Our target was Peroxiredoxin-5.

Target sequence: MQSRICTVAIPQFSRNLVRAFSKSANKMAPIKVGDKLPSIDLFEDSPANKINTGDLTSNKKVIIFAVPGAFTPGCSKTHLPGFVSNADSLKSDQGVNEIVCVSVNDPFVMSAWGKEHNTAGKVRMLADPSGLFVKSLELTIDLPPLGGLRAKRFSMVVENGEVKELNVEPDGTGLSCSLANNIGKH

Starting minibinder sequence: SEKERLRQFYLEMLEQHEKLMNVYEEFRKKYAEKGNEEYAEYFQKQYPEMKARYEEYERKLEELDAQ

Structure prediction before any mutation:
């Protein structure tokens, strides 16, 4: 059985997206379990505070989840709060050292959004303002009303720079396999 | 219904975009008061784009309600 109901599908952009994707992705594939995480600078709180993903995940077990945008409905109502409320148990029960939220937003917005959701001590709020990190994973989605290129919704577990678990929403924005309560369920 | 689900989505997007616009205005004011004009100008430049997105969702909601 090679395909499942949770396969990634992009039906609403089928013709134009397929053509553009064919040209840009002919030698790249989306990140998968077993791959090394790319080493890309993210930003925490301000543009002056760089957090490199290679350094972040070196000799650590890290959950990285990504949202299409800070201050958007599903992200604010479900995805981020779910990781905040589960943060202590994920750390204690699964040995997770850090839980980080990534979004294609500036670090000021990420910091303000984290404050609204009481993330301190639970979830670190990391900005990918140029989208370089999510582009390097090939986990992007085009959302013109939000300014263009954004992250697909996903969650992953990274151990010492290697992807050990990856849950990508099939339509890029859904609230299903990438939620906190699905982490570590094999 | 699909119309009601879409209407609720637009209302939620309006609410979230309003919060985001307020965040940028508060940061612009904060950094202007601190004398950091580089950061204040950054927030000021971003505001019109966010306002345009807010207005687009207002139009979509009006069009939906007119059906």
């Amino acid at each position: 059985m090679q395909s499942r109901i949770c396969t990634v599908a992009i039906p609403q952009f089928s013709r134009n997206l397929v053509r553009a994707f064919s040209k840009s992705a002919n030698k790249m594939a989306p990140i998968k379990v077993g791959d090394k995480l790319p080493s890309i600078d993210l930003f925490e709180d301000s543009p002056a505070n760089k957090i490199n993903t290679g350094d972040l995940t070196s000799n650590k077990k890290v959950i990285i989840f990504a949202v299409p945008g800070a201050f958007t409905p599903g992200c604010s109502k479900t995805h981020l709060p779910g990781f905040v409320s589960n943060a202590d148990s994920l750390k204690s029960d699964q040995g997770v050292n850090e839980i980080v939220c990534v979004s294609v937003n500036d670090p000021f917005v990420m910091s303000a959004w984290g404050k609204e959701h009481n993330t301190a001590g639970k979830v670190r709020m990391l900005a990918d303002p140029s989208g370089l990190f999510v582009k390097s994973l090939e986990l992007t989605i085009d959302l013109p009303p939000l300014g263009g290129l954004r992250a697909k919704r996903f969650s992953m577990v990274v151990e010492n720079g290697e992807v050990k678990e990856l849950n990508v929403e099939p339509d890029g924005t859904g609230l299903s396999c990438s939620l906190a309560n699905n982490i570590g369920k094999h | 219904s699909e119309k009601e689900r879409l209407r609720q989505f637009y209302l939620e997007m309006l609410e979230q975009h309003e919060k985001l616009m307020n965040v940028y205005e508060e940061f612009r004011k904060k950094y202007a008061e601190k004398g950091n004009e580089e950061y204040a100008e950054y927030f000021q430049k971003q505001y019109p784009e966010m306002k345009a997105r807010y207005e687009e969702y207002e139009r979509k909601l009006e069009e939906l309600d007119a059906q």

Every structure and outcome that follows was predicted by a model, so all are plausible but none was measured.

We began on the binder's second helix, changing proline 48 to leucine. The proline had no lasting contact with the target. The predicted effect was strongly positive, and this design became the baseline, the one to beat.

Leu48 made no lasting contact either, but the interface shifted. Binder Phe9 and Tyr24 gained packing against target Pro145 and Asp106, respectively, and binder Gln16 moved its hydrogen bond from target Ser76 to the backbone of Ala70. Binder Glu12 lost its salt bridge to target Lys77, and binder Met13 left target Pro73. Proline disrupts helices, so replacing it probably let the binder settle into a better shape.

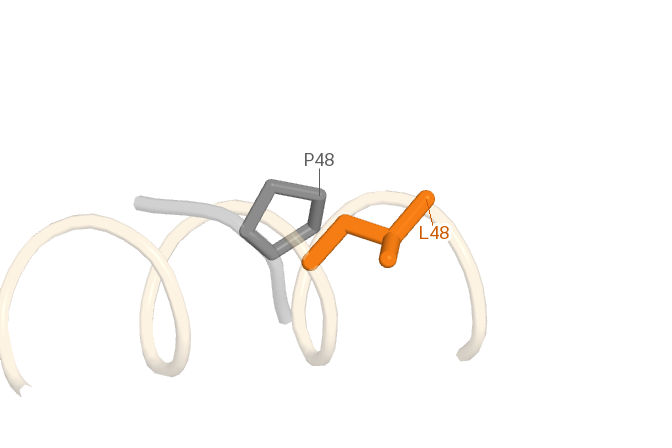
Here is proline 48 to leucine, old side chain gray and new orange, with no target residue (otherwise blue) near enough to draw. Dashes in these pictures mark polar contacts in a single prediction; only those that persist from model to model count as bonds in the text.

Round two changed its neighbor, tyrosine 47, to phenylalanine. The tyrosine had no consistent target partner. Predicted binding was essentially unchanged, and the baseline stood. Phenylalanine found no partner either, suggesting that the hydroxyl mattered little.

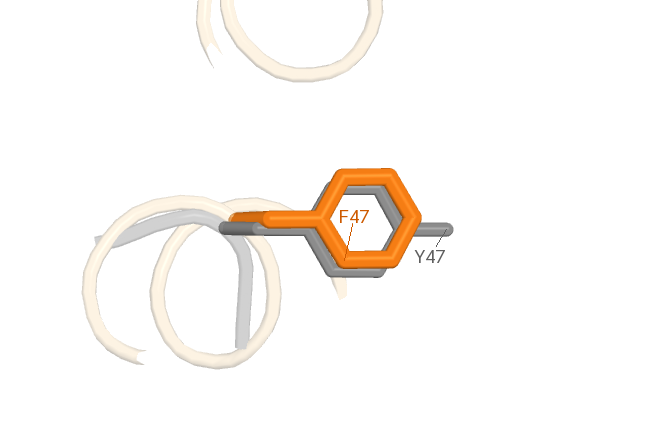
This is tyrosine 47 to phenylalanine, with no target residue close enough to show.

Round three changed arginine 53 to histidine, also on the second helix. The arginine hydrogen-bonded to the backbone of target Leu146, while sitting near the like charge of target Arg150. This edit was expected to reduce affinity and was dropped. His53 made no steady contact, perhaps because it lacked arginine's reach.

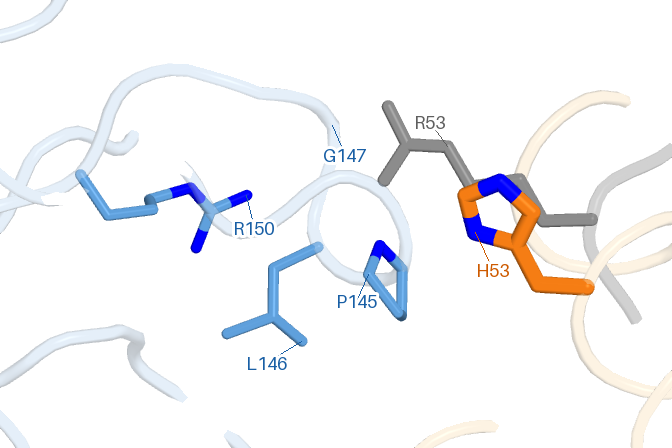
Arginine 53 to histidine appears beside target Pro145, Leu146, Gly147 and Arg150.

Round four paired glutamine 16 to asparagine, on the first helix, with phenylalanine 43 to asparagine, on the second. Gln16 bonded to the target's Ala70 backbone and rested against Phe71 and Thr72, while Phe43 touched target Phe108. The pair was predicted to boost binding and entered the baseline.

Asn16 hydrogen-bonded to the backbones of both Ala70 and Phe71, and Asn43 still met Phe108. Binder Tyr31, Tyr39 and Tyr42 gained packing against target Phe108, Pro47 and Asp106, respectively. The shorter amide at position 16 may have suited the target loop, but neither edit could be credited alone.

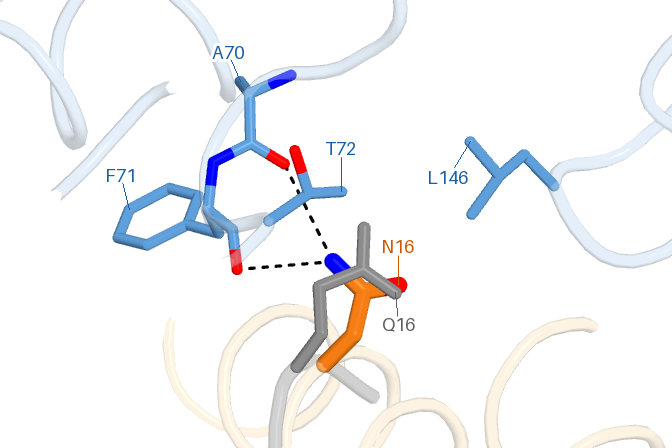
Glutamine 16 to asparagine is shown with target Ala70, Phe71, Thr72 and Leu146.

Round five combined glutamate 12 to aspartate with lysine 51 to arginine. Glu12, on the first helix, lay against target Pro73, and Lys51, on the second, had no regular partner. The predicted effect was neutral, so neither was kept. Asp12 still reached Pro73 and Arg51 stayed unengaged, so both charge and contacts were preserved.

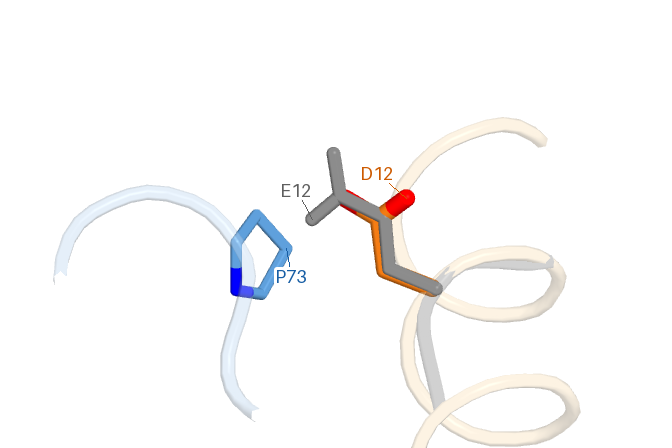
Glutamate 12 to aspartate appears by target Pro73, with the old binder laid onto the new pose.

In round six came valine 23 to arginine and tyrosine 39 to glutamine. Val23, on the first helix, nestled against target Phe71 and Ala112, and Tyr39, on the second, against target Pro47 and Phe108. These edits were predicted to diminish binding sharply, and the baseline held. The model could not place the variant reliably. A long, charged side chain plausibly suited valine's nonpolar site poorly, though losing the tyrosine ring could also have hurt.

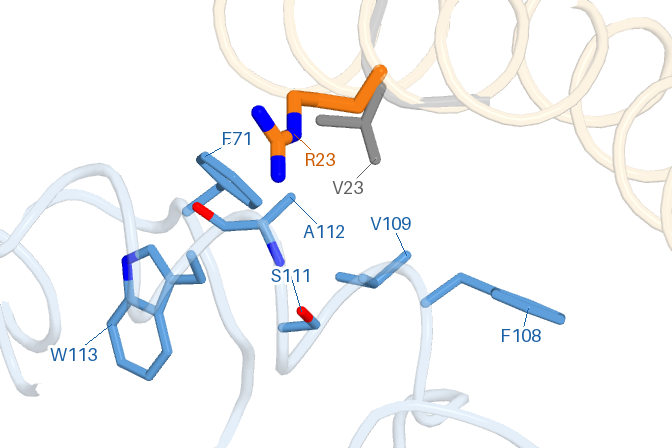
Valine 23 to arginine is overlaid on the earlier pose, among target residues including Phe71, Val109 and Ala112.

Round seven changed phenylalanine 27 to tyrosine and asparagine 43 to alanine. The old residues, one from each helix, both touched target Phe108. The predicted effect was negative, and both edits were discarded. Tyr27 kept the packing and added a hydrogen bond to the Phe108 backbone, whereas Ala43 lost contact. That loss may have outweighed the new bond, or the hydroxyl may have carried its own cost.

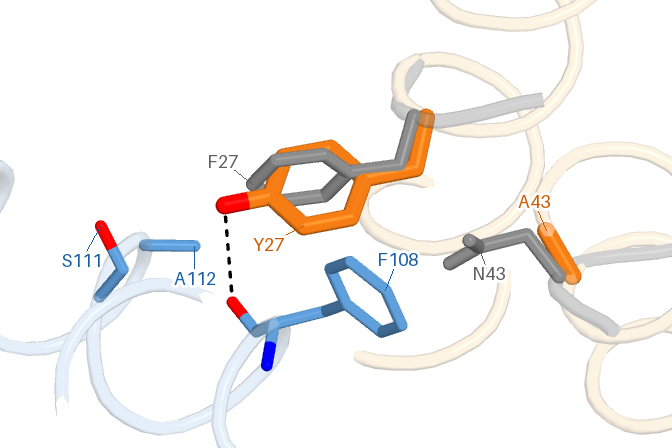
Phenylalanine 27 to tyrosine and asparagine 43 to alanine appear with target Phe108, Ser111 and Ala112.

Round eight brought valine 23 to leucine and tyrosine 42 to leucine. Val23 touched target Phe71 and Ala112, while Tyr42, on the second helix, hydrogen-bonded to target Asp106 and leaned on it and Phe108. The combination was expected to reduce affinity greatly and was set aside.

Leu23 kept valine's partners, but Leu42 retained only Phe108. New contacts appeared, including a salt bridge from binder Lys19 to target Glu116, while binder Glu12 left target Pro73 and binder Met13 left target Pro145 and Leu146. Extra bulk at 23 or the missing tyrosine may have tilted the binder.

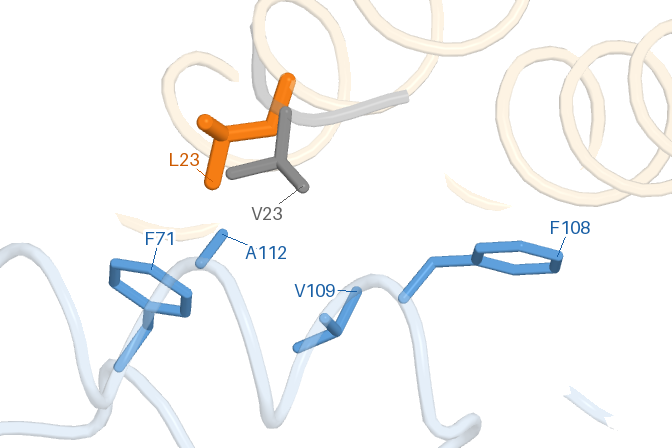
Valine 23 to leucine is seen with target Phe71, Phe108, Val109 and Ala112.

Round nine changed phenylalanine 9 to leucine and methionine 13 to threonine, early in the first helix. Both old residues contacted target Pro145, and Met13 also reached target Leu146. Together the edits were expected to enhance affinity, and they joined the baseline.

Leu9 and Thr13 both kept Pro145, but the packing on Leu146 disappeared. Binder Arg53 lost both its backbone hydrogen bond and its closeness to target Arg150, so that bond was apparently dispensable here. Smaller side chains may have fitted this loop better, or reduced charge repulsion may have helped.

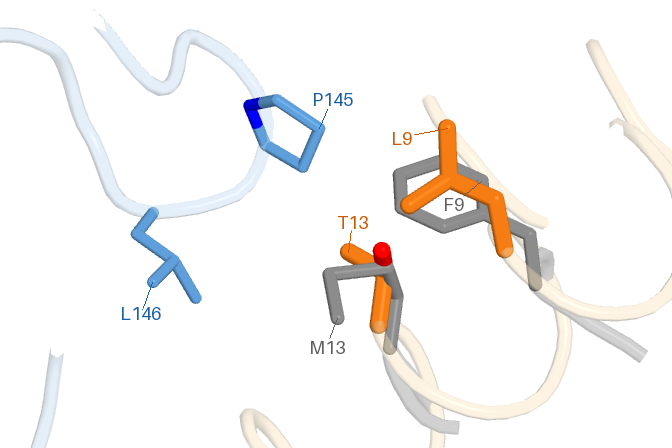
Methionine 13 to threonine and phenylalanine 9 to leucine are drawn with target Pro145 and Leu146.

Round ten paired lysine 19 to alanine with tyrosine 42 to tryptophan. Lys19, on the first helix, lay along target Phe71, and Tyr42 engaged target Asp106 and Phe108. The predicted effect was strongly negative, leaving the baseline in place. No trustworthy arrangement emerged. Alanine may have uncovered Phe71, or tryptophan may have been too bulky for tyrosine's place.

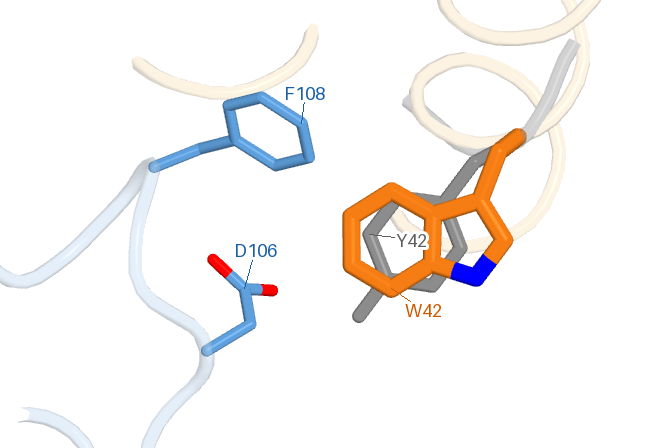
Tyrosine 42 to tryptophan is superimposed on the earlier pose, beside target Asp106 and Phe108.

Round eleven tried asparagine 16 to aspartate with asparagine 43 to leucine. Asn16 bonded to the target backbone at Ala70 and Phe71, and Asn43 touched target Phe108. This pair was predicted to diminish binding severely and was rejected. The variant's placement was uncertain. Aspartate cannot donate hydrogen bonds to backbone carbonyls as asparagine can, which offered one explanation, although the leucine may have contributed.

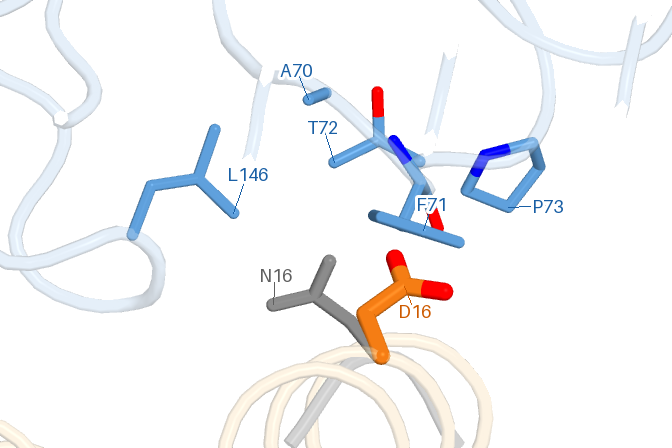
Asparagine 16 to aspartate appears with target Ala70, Phe71, Thr72, Pro73 and Leu146.

In round twelve, the edits were leucine 20 to serine and tyrosine 39 to isoleucine. Leu20, on the first helix, covered target Val109, and Tyr39 spanned target Pro47 and Phe108. They were expected to reduce affinity substantially, so the baseline stayed.

Ser20 only grazed target Phe71, and Ile39 kept just Phe108. Binder His17 gained a hydrogen bond to the target's Pro145 backbone, but binder Tyr31 left Phe108 and binder Tyr42 lost its bond to target Asp106. Thinner hydrophobic packing, from either edit or both, was the likely cause.

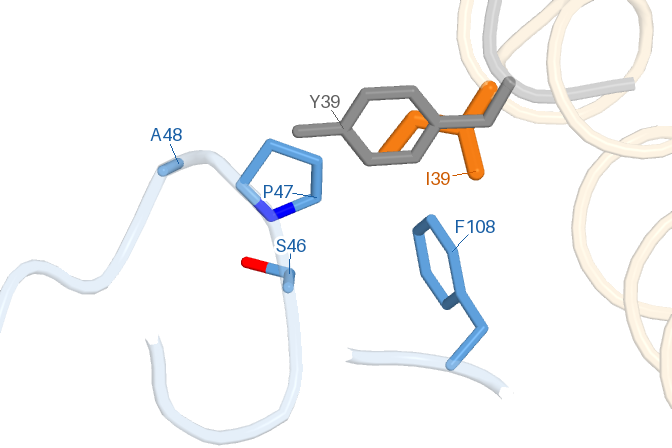
Tyrosine 39 to isoleucine is shown with target Ser46, Pro47, Ala48 and Phe108.

Round thirteen changed phenylalanine 27 to serine and glutamine 46 to lysine. Phe27 rested on target Phe108, while Gln46, on the second helix, merely brushed target Asp106. Expected affinity hardly moved, and the baseline remained. Ser27 and Lys46 made only glancing contact with those respective partners. The ring at 27 was perhaps expendable because other binder residues also covered Phe108, though lysine might have offset a loss.

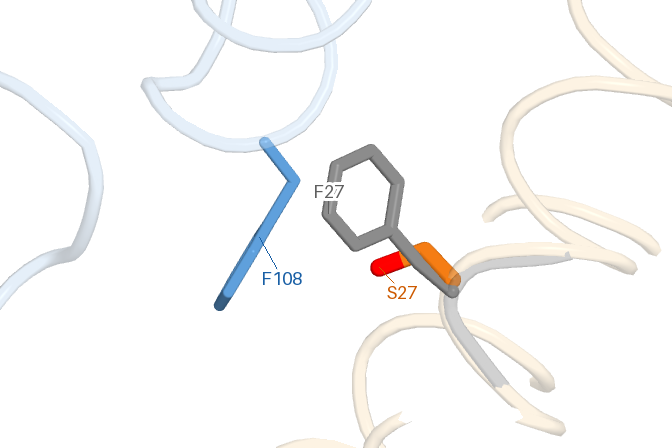
Phenylalanine 27 to serine appears by target Phe108, with the old binder laid onto the new pose.

Round fourteen changed glutamine 46 to arginine alone, again replacing that faint contact with target Asp106. The predicted effect was neutral, and the edit was not retained. Arg46 scarcely reached Asp106 and formed no salt bridge. Binder Leu20 gained packing on target Phe71, while binder Tyr42 lost its hydrogen bond to Asp106, suggesting either an even trade or a bond of modest importance.

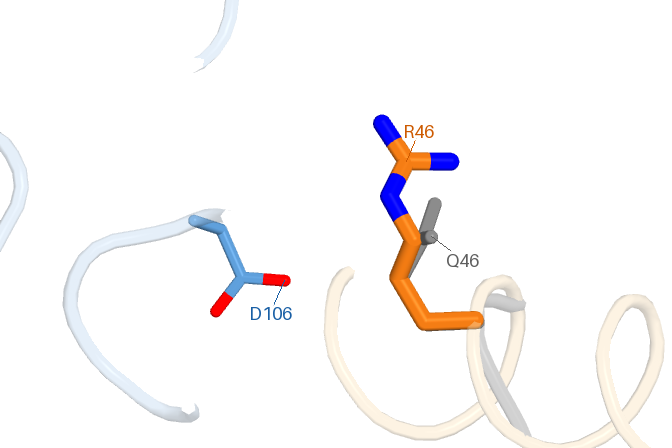
Glutamine 46 to arginine is drawn beside target Asp106.

Round fifteen combined lysine 19 to methionine with tyrosine 31 to serine, both on the first helix. Lys19 touched target Phe71, and Tyr31 touched target Phe108. The edits were predicted to diminish binding markedly and were dropped. With no dependable pose, contacts could not explain the result. Losing the aromatic ring, the lysine's charge or both may have been responsible.

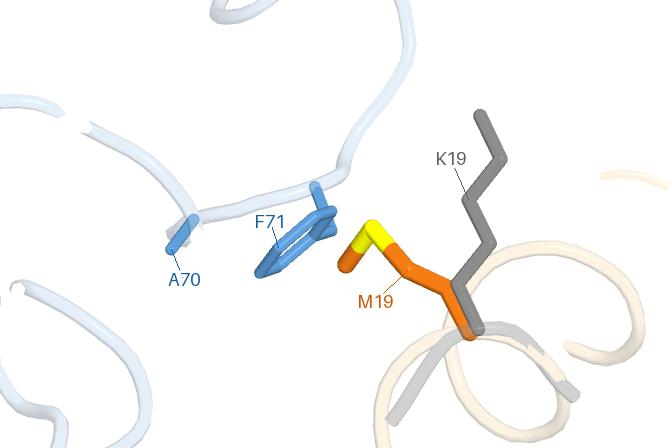
Lysine 19 to methionine is overlaid on the earlier pose, near target Ala70 and Phe71.

The best design was therefore the baseline from round nine, carrying Leu9, Thr13, Asn16, Asn43 and Leu48. Together, its edits were expected to enhance affinity greatly over the start.

Final sequence: SEKERLRQLYLETLENHEKLMNVYEEFRKKYAEKGNEEYAEYNQKQYLEMKARYEEYERKLEELDAQ

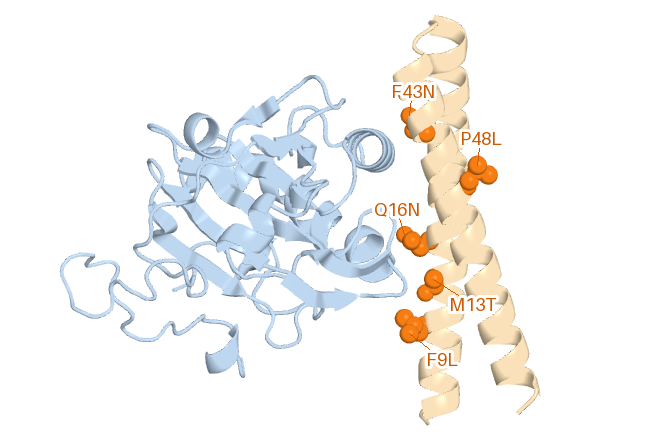
The whole final complex shows the target in pale blue, the binder in pale orange and the side chains changed from the start as orange spheres.

So what did this target want? The predictions favored nonpolar cover over its Phe71, Phe108, Val109 and Ala112. On the binder, that meant compact Val23, hydrophobic Leu20, the long chain of Lys19, and tyrosines at 31, 39 and 42, with Asn43 also meeting Phe108. They favored a short, neutral amide at 16 for the target's Ala70 and Phe71 backbone, and modest side chains at 9 and 13, which joined binder Tyr57 against target Pro145. Binder Tyr24 and Tyr42 supplied hydrogen bonds to target Asp106.

The predictions disfavored histidine at 53, along with designs that enlarged 23, charged 16, made 20 small and polar, or replaced Lys19 or the tyrosines around Phe108, although all but the histidine came in paired edits. And they most clearly favored something away from the contact surface, a helix-friendly leucine in place of proline at binder position 48.